# A nanobody against ribosomal protein bS6

The target was the small ribosomal subunit protein bS6 from Clostridia.

Target sequence: MNKYELAMILSPVLDEEGRVEEVAKIQATLERFGAKIEKVDDWGKRKLAYEIKKVNEGFYSFTAFEAPADAPAEIESRMRIMENVLRYLIIRKEA

Starting nanobody, numbered sequentially along the chain: QVQLVESGGGLVQPGRSLRLSCAASGYTISTNTIAWYRQAPGKQRELVASITISGFQAYADSVKGRFTISRDNGKNTVYLQMNSLKPEDTAVYYCNVILEDYWGQGTQVTVSS

Here is the predicted structure of the unmutated complex.
């Protein structure tokens, strides 16, 4: 089990209920691949440094989790095809 | 065979409380995120609350502070405590296993004076 952080930006076109649902689906995806979620930090809507997919703002969220070493690749393959995820990055954290 | 059965709905006056239950069989609810959705006539179904395997809870803004989701893994049941009910909460409420697309039949909640 390694420690990771998922940083992600969600589409600003989501209303509050859509954003909550998208986060719930992502959390369920993490746990399906063996993640233990430790902390979720939602920063709300922020301006982007540059335009992504014709928008210049998005919802920022950070999730700290522990998972098996093969989980990040599986999680990224699922997140890559999620239309409402503008950007994501999984970083391994120092033990 | 997966079955989700919602119960606890009814007709209540504004300001009152109801507790919904979702009893599962053929599926262990501790293995995925469980959510409550609602659908009012003529509207799209919307997420109301969710609870993850780790116990993190999320709520739609319209129900924050009034509704509480909980899970009893020993009884394989998820609950939705609904306080301070408003006419706008009138809908059929469904429980759902996210990512598995398992849905119950729904239970009607009507809030009317």
């Amino acid at each position: 089990m390694n420690k990771y952080e998922l940083a992600m930006i969600l589409s600003p076109v989501l209303d509050e209920e859509g954003r909550v649902e998208e986060v719930a689906k992502i959390q369920a995806t993490l746990e399906r691949f063996g993640a233990k979620i430790e902390k979720v930090d939602d920063w709300g809507k922020r301006k982007l440094a540059y335009e992504i997919k014709k928008v210049n703002e998005g919802f920022y969220s950070f999730t700290a989790f522990e998972a098996p070493a093969d989980a990040p690749a599986e999680i990224e393959s699922r997140m890559r095809i999620m239309e409402n995820v503008l950007r994501y990055l999984i970083i391994r954290k120092e033990a | 065979q997966v079955q989700l059965v919602e119960s606890g709905g009814g007709l209540v006056q504004p300001g009152r409380s109801l507790r919904l239950s979702c009893a599962a069989s053929g599926y262990t609810i501790s293995t995925n995120t469980i959510a409550w959705y609602r659908q009012a006539p003529g509207k799209q179904r919307e997420l109301v609350a969710s609870i993850t395997i780790s116990g993190f809870q999320a709520y739609a803004d319209s129900v924050k502070g009034r509704f509480t989701i909980s899970r009893d893994n020993g009884k394989n049941t998820v609950y939705l405590q609904m306080n301070s009910l408003k006419p706008e909460d009138t809908a059929v409420y469904y429980c759902n296993v996210i990512l598995e697309d398992y849905w119950g039949q729904g239970t009607q909640v009507t809030v009317s004076s």

All structures and binding outcomes were predicted by computation, and none was measured in an experiment.

## The binder's loops and the target's helix

The first candidate combined N32H in the binder's CDR1 with L99I in CDR3, and came out behind the starting design in the prediction. One swap replaced an amide with an imidazole ring, and the other moved an aliphatic branch closer to the backbone. Neither design could be placed reliably on the target, so contacts offered no explanation.

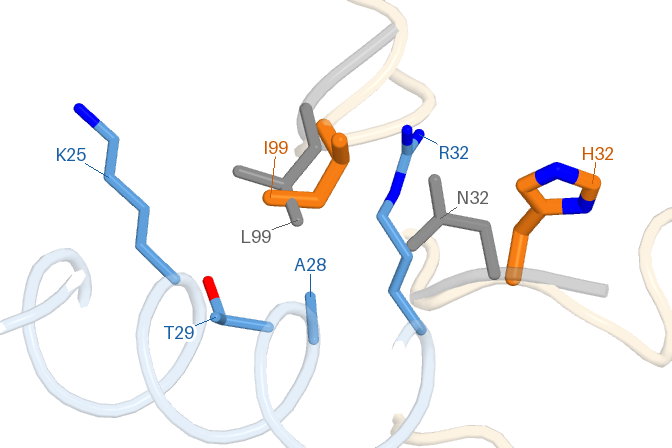
Binder swaps L99I and N32H, with old side chains in gray, new ones in orange, and target K25, A28, T29 and R32 in blue. In every panel, a dashed line is a polar contact in that particular model; a bond that most other predictions lack is treated as absent in the text.

With I53G and A58L in CDR2, the binder was far more likely to bind, by the model, and this candidate became the incumbent. It had a defined pose, in which the G53 backbone hydrogen-bonded to target E31 and L58 rested against V20, V23 and A24 of the target's helix. Leucine plausibly covered a hydrophobic patch beyond alanine's reach, while glycine may have relieved crowding, but their contributions were not separated.

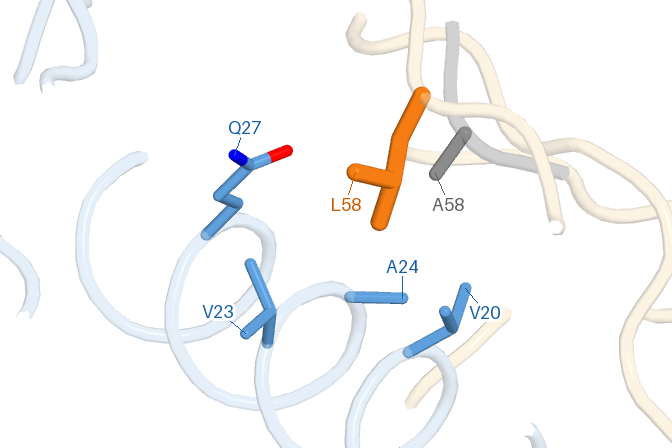
Binder swap A58L beside target V20, V23, A24 and Q27.

Pairing S54A in CDR2 with L99P in CDR3 was expected to hurt greatly. Binder S54 had only grazed target E31 and K36, and the alanine made a backbone hydrogen bond to E31. Binder L99 had lain against target A28 and R32, whereas proline kept only R32. Reduced cover of the helix, or a constrained CDR3 backbone, may have outweighed the new bond.

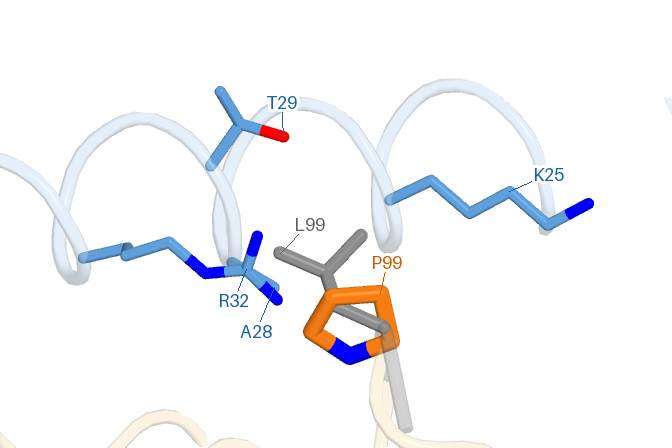
Binder swap L99P with target K25, A28, T29 and R32.

A candidate carrying T31I, L58Q, I98V and L99V across the three loops fell far behind in the prediction and had no reliable pose. In the incumbent, T31 brushed target E31, while I98 sat against target A24, K25 and A28. Glutamine would bring a polar amide to the patch under L58, and both valines would shorten CDR3's reach, so hydrophobic contact may have suffered in several places.

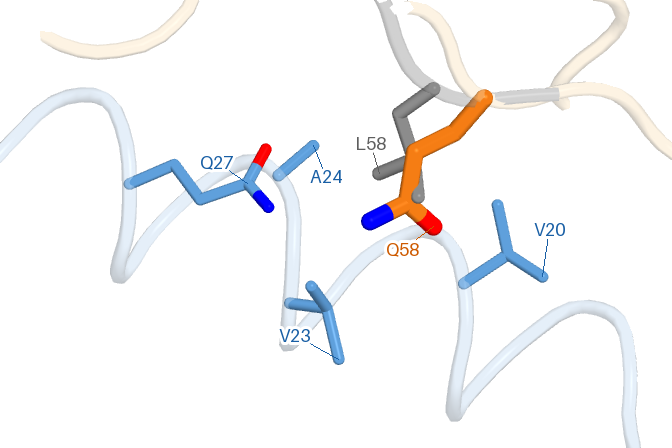
Binder swap L58Q near target V20, V23, A24 and Q27.

## The strand and the surroundings of target E31

The CDR2 swaps S50G and F56Y left the binder much less likely to bind, by the model. Binder S50 had been marginally in contact with target A24, and F56 had leaned on target Q27 and the strand residues I37, K39 and V40. The candidate's placement was uncertain, perhaps because glycine loosened the backbone or the tyrosine hydroxyl was poorly accommodated.

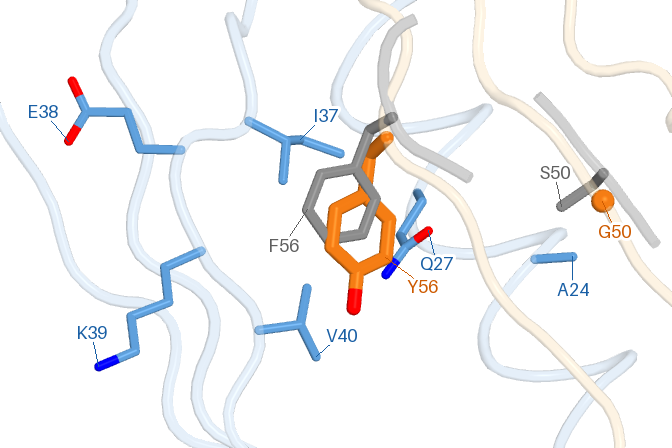
Binder swaps F56Y and S50G with target A24, Q27, I37, E38, K39 and V40.

Together, T31I, T33Y, F56D and L99R were expected to hurt severely, and no dependable complex emerged. In the incumbent's CDR1, T33 fitted against target A28 and hydrogen-bonded to target E31 through both backbone and side chain, an arrangement tyrosine would struggle to copy. Aspartate also put charge where F56 had covered target I37, and arginine risked repulsion from target R32.

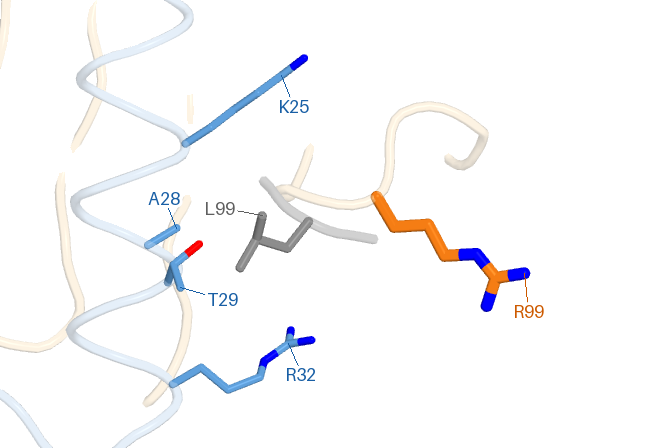
Binder swap L99R, overlaid on the earlier pose, with target K25, A28, T29 and R32.

The prediction put T33D with F56Y far behind the incumbent. No pose could be trusted, but aspartate at binder position 33 would replace a hydrogen-bond donor with a negative charge beside target E31. Since F56Y had appeared in another losing candidate, the loss could not be assigned to that repulsion alone.

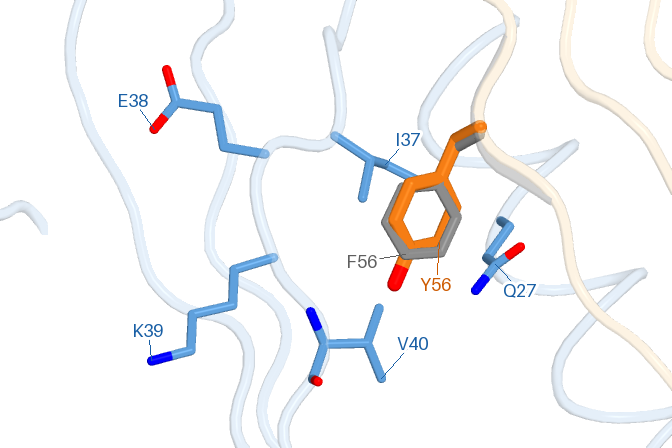
Binder swap F56Y, overlaid on the earlier pose, with target Q27, I37, E38, K39 and V40.

The prediction put the CDR1 swaps T31N and N32H ahead, and both were carried forward. Each position touched target E31 only lightly before and after, and position 32 lost a faint contact with target R32. These contacts did not explain the gain. N32H had also been part of the first, losing candidate, which suggested that its partner swap or the surrounding sequence mattered.

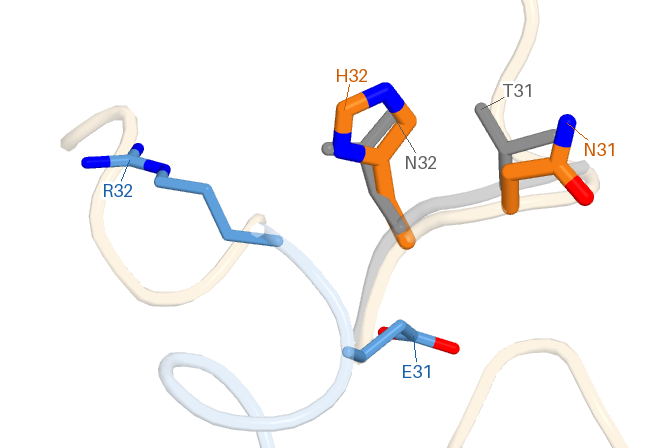
Binder swaps N32H and T31N beside target E31 and R32.

A candidate with H32K, T52I, S54R and I98L was far less likely to bind, by the model, and lacked a settled pose. Binder H32, T52 and S54 had all made glancing contact with target E31, yet adding positive charges near that glutamate did not rescue the combination. Larger side chains may have crowded CDR2, or leucine may have fitted target A24, K25 and A28 less well than isoleucine.

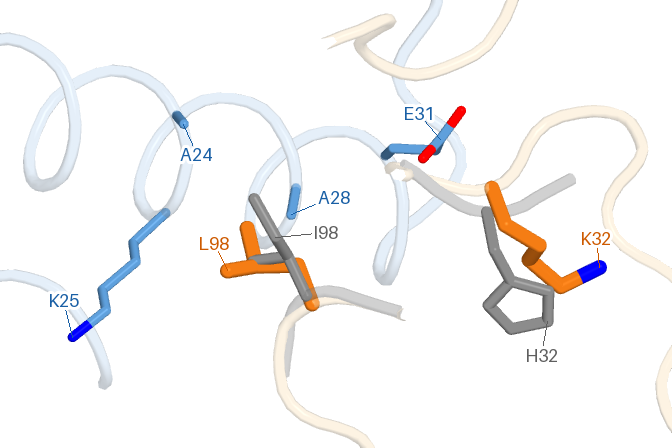
Binder swaps I98L and H32K, overlaid on the earlier pose, with target A24, K25, A28 and E31.

The combination of I29L, F56V, L99I and E100D was expected to help and became the incumbent. Binder F56 had by then been contacting target Q27, I37 and V40, whereas valine retained only I37. Nearby, however, binder T52 settled against target Q27 and I37, and S54 gained a hydrogen bond to the I37 backbone. The smaller residue may have let CDR2 approach the strand more closely.

Elsewhere, binder I99 kept target A28 and R32 but lost T29, and E100D gave up a salt bridge to R32. Binder position 29 in CDR1 made no steady contact with either side chain. The salt bridge was thus dispensable in this combination, although no single swap could be credited with the gain.

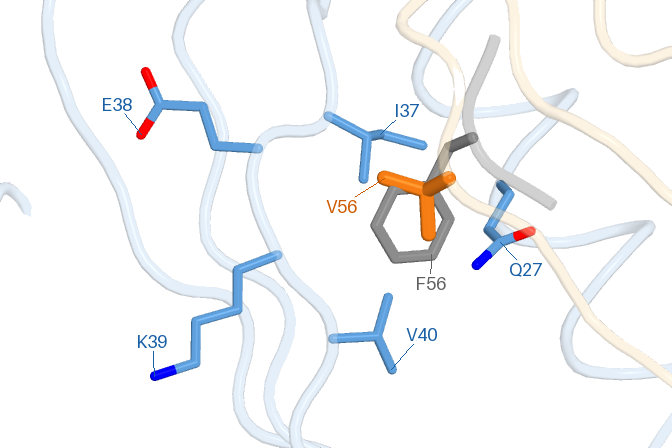
Binder swap F56V with target Q27, I37, E38, K39 and V40.

## CDR2 between helix and strand

Introducing H32F, G53T, Y59D and I99V put the binder far behind in the prediction. Threonine kept the backbone hydrogen bond to target E31 and added side-chain bonding and packing there, while the other swapped positions kept their contacts. Binder T52, however, lost its hold on target I37. A branched residue in place of glycine may have shifted the loop away from the strand, consistent with the earlier gain when I53 was replaced.

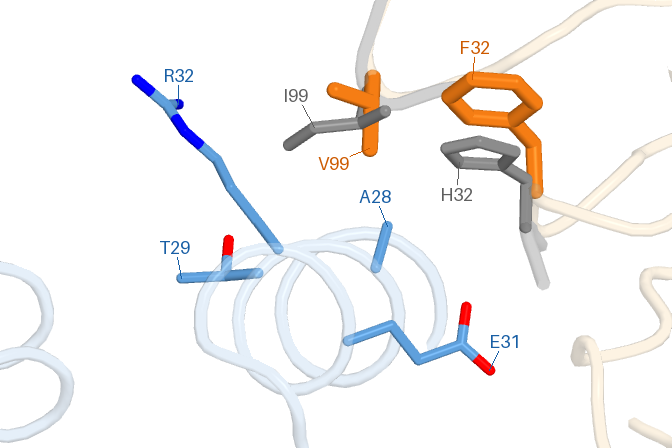
Binder swaps I99V and H32F near target A28, T29, E31 and R32.

By the model, T33P, S50W, L58Y and Y59H made binding much less likely, and the binder's position became unresolved. Proline removed both the backbone NH and the hydroxyl of T33, which had bonded to target E31. Tryptophan and tyrosine probably added too much bulk where binder S50 had skimmed target A24 and Q27 and where L58 had covered the hydrophobic patch.

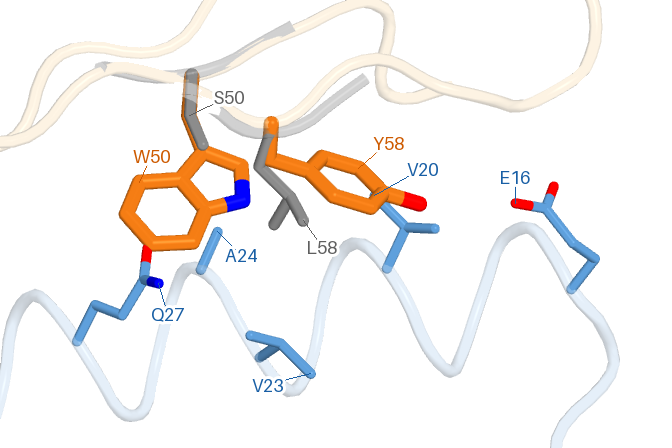
Binder swaps L58Y and S50W, overlaid on the earlier pose, with target E16, V20, V23, A24 and Q27.

The candidate bearing T52S, S54D, L58S and I98Y came out far behind in the prediction, without a credible pose. The serines stripped away carbon that had met the target's helix and strand. Aspartate may have disturbed the bond from binder S54 to the target I37 backbone, and tyrosine may have been too large for the space I98 occupied.

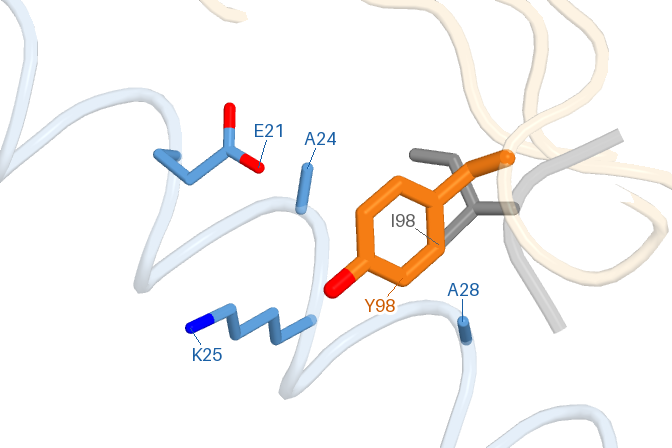
Binder swap I98Y beside target E21, A24, K25 and A28.

## Packing along the helix face

S50N in CDR2 and I99Y in CDR3 were expected to hurt substantially. Both nevertheless gained contacts: asparagine met target A24 and hydrogen-bonded to Q27, while tyrosine covered target A28, T29 and R32 and bonded to R32 and R78. Meanwhile, binder L58 lost contact with target A24. The new polar bonds may not have repaid the disturbed packing and the cost of shedding water, though the contacts did not clearly explain so large a loss.

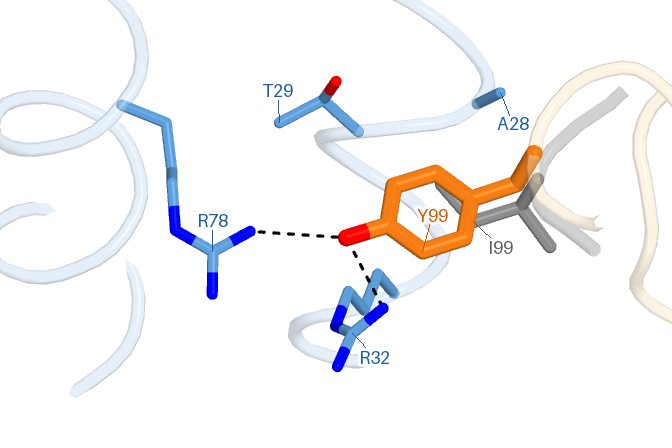
Binder swap I99Y with target A28, T29, R32 and R78.

With V56F and L58I, both in CDR2, the candidate was far less likely to bind, by the model. Isoleucine retained target V20, V23 and A24 and added Q27. The restored phenylalanine met target V40 instead of I37, and binder T52 also parted from I37. This again suggested that close contact with the strand mattered, although a poorer fit of isoleucine could not be excluded.

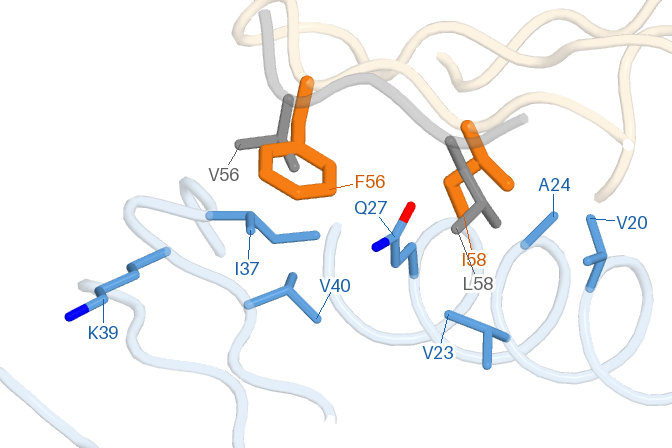
Binder swaps L58I and V56F with target V20, V23, A24, Q27, I37, K39 and V40.

The CDR3 pair I98S and I99V finished far behind in the prediction. Serine only brushed target A28, and valine made only faint contact with target E31 and R32. The effect spread: binder T33 lost its packing on target A28, and framework Y37 lost both packing and a hydrogen bond with target E21. The isoleucines therefore seemed to help seat the wider binding face.

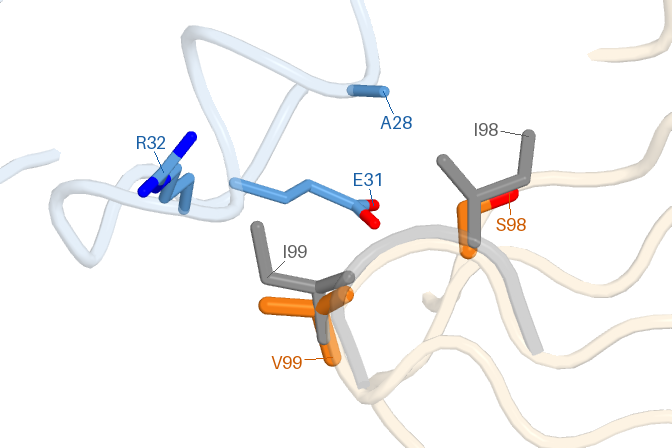
Binder swaps I99V and I98S, with the old binder overlaid on the new pose, beside target A28, E31 and R32.

T33Y in CDR1 and I99K in CDR3 were expected to hurt greatly, and the complex could not be modelled with confidence. Tyrosine probably disrupted the close fit of binder T33 to target A28 and E31, while lysine would bring a like charge toward target R32.

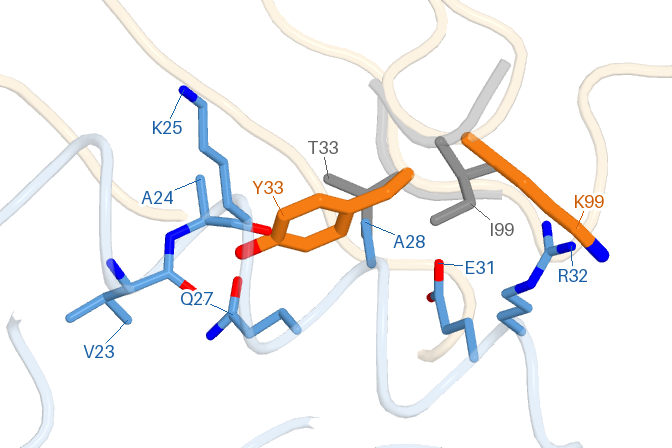
Binder swaps T33Y and I99K, overlaid on the earlier pose, with target V23, A24, K25, Q27, A28, E31 and R32.

## The interface as a whole

The best design carried I29L, T31N, N32H, I53G, F56V, A58L, L99I and E100D. It came out far ahead of the start in the prediction, with a confidently modelled interface.

Final sequence: QVQLVESGGGLVQPGRSLRLSCAASGYTLSNHTIAWYRQAPGKQRELVASITGSGVQLYADSVKGRFTISRDNGKNTVYLQMNSLKPEDTAVYYCNVIIDDYWGQGTQVTVSS

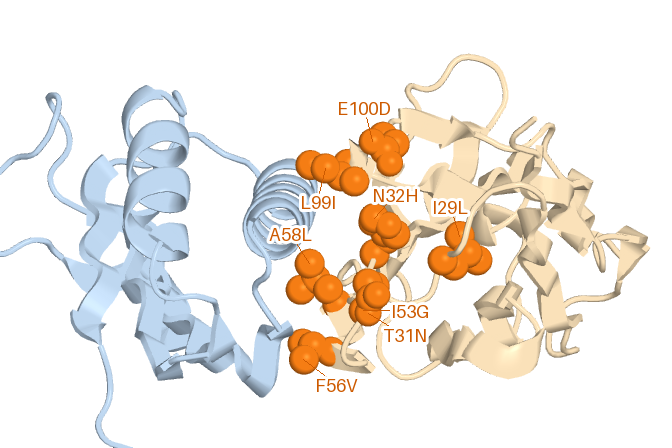
The whole final complex, with the target in pale blue, the binder in pale orange, and side chains that differ from the start as orange spheres.

The predictions favored medium-sized aliphatic side chains along the target's helix: binder L58 on V20, V23 and A24, binder I98 on A24, K25 and A28, and binder I99 on A28 and R32. Around target E31, they favored threonine at binder position 33 and glycine at 53. Compact residues at binder positions 52, 54 and 56 (threonine, serine and valine) held target I37. Framework Y37 and L47 added contact with target E21, while binder E46 and D61 remained near the like charges of target E17 and E16, respectively, and were never varied.

The predictions disfavored combinations that replaced binder T33, enlarged G53, or put polar or aromatic side chains at positions 58, 98 and 99. Because swaps always came in groups, these preferences remained inferences. Overall, the model favored preserving the fit on the helix and at target I37 over adding hydrogen bonds at its expense.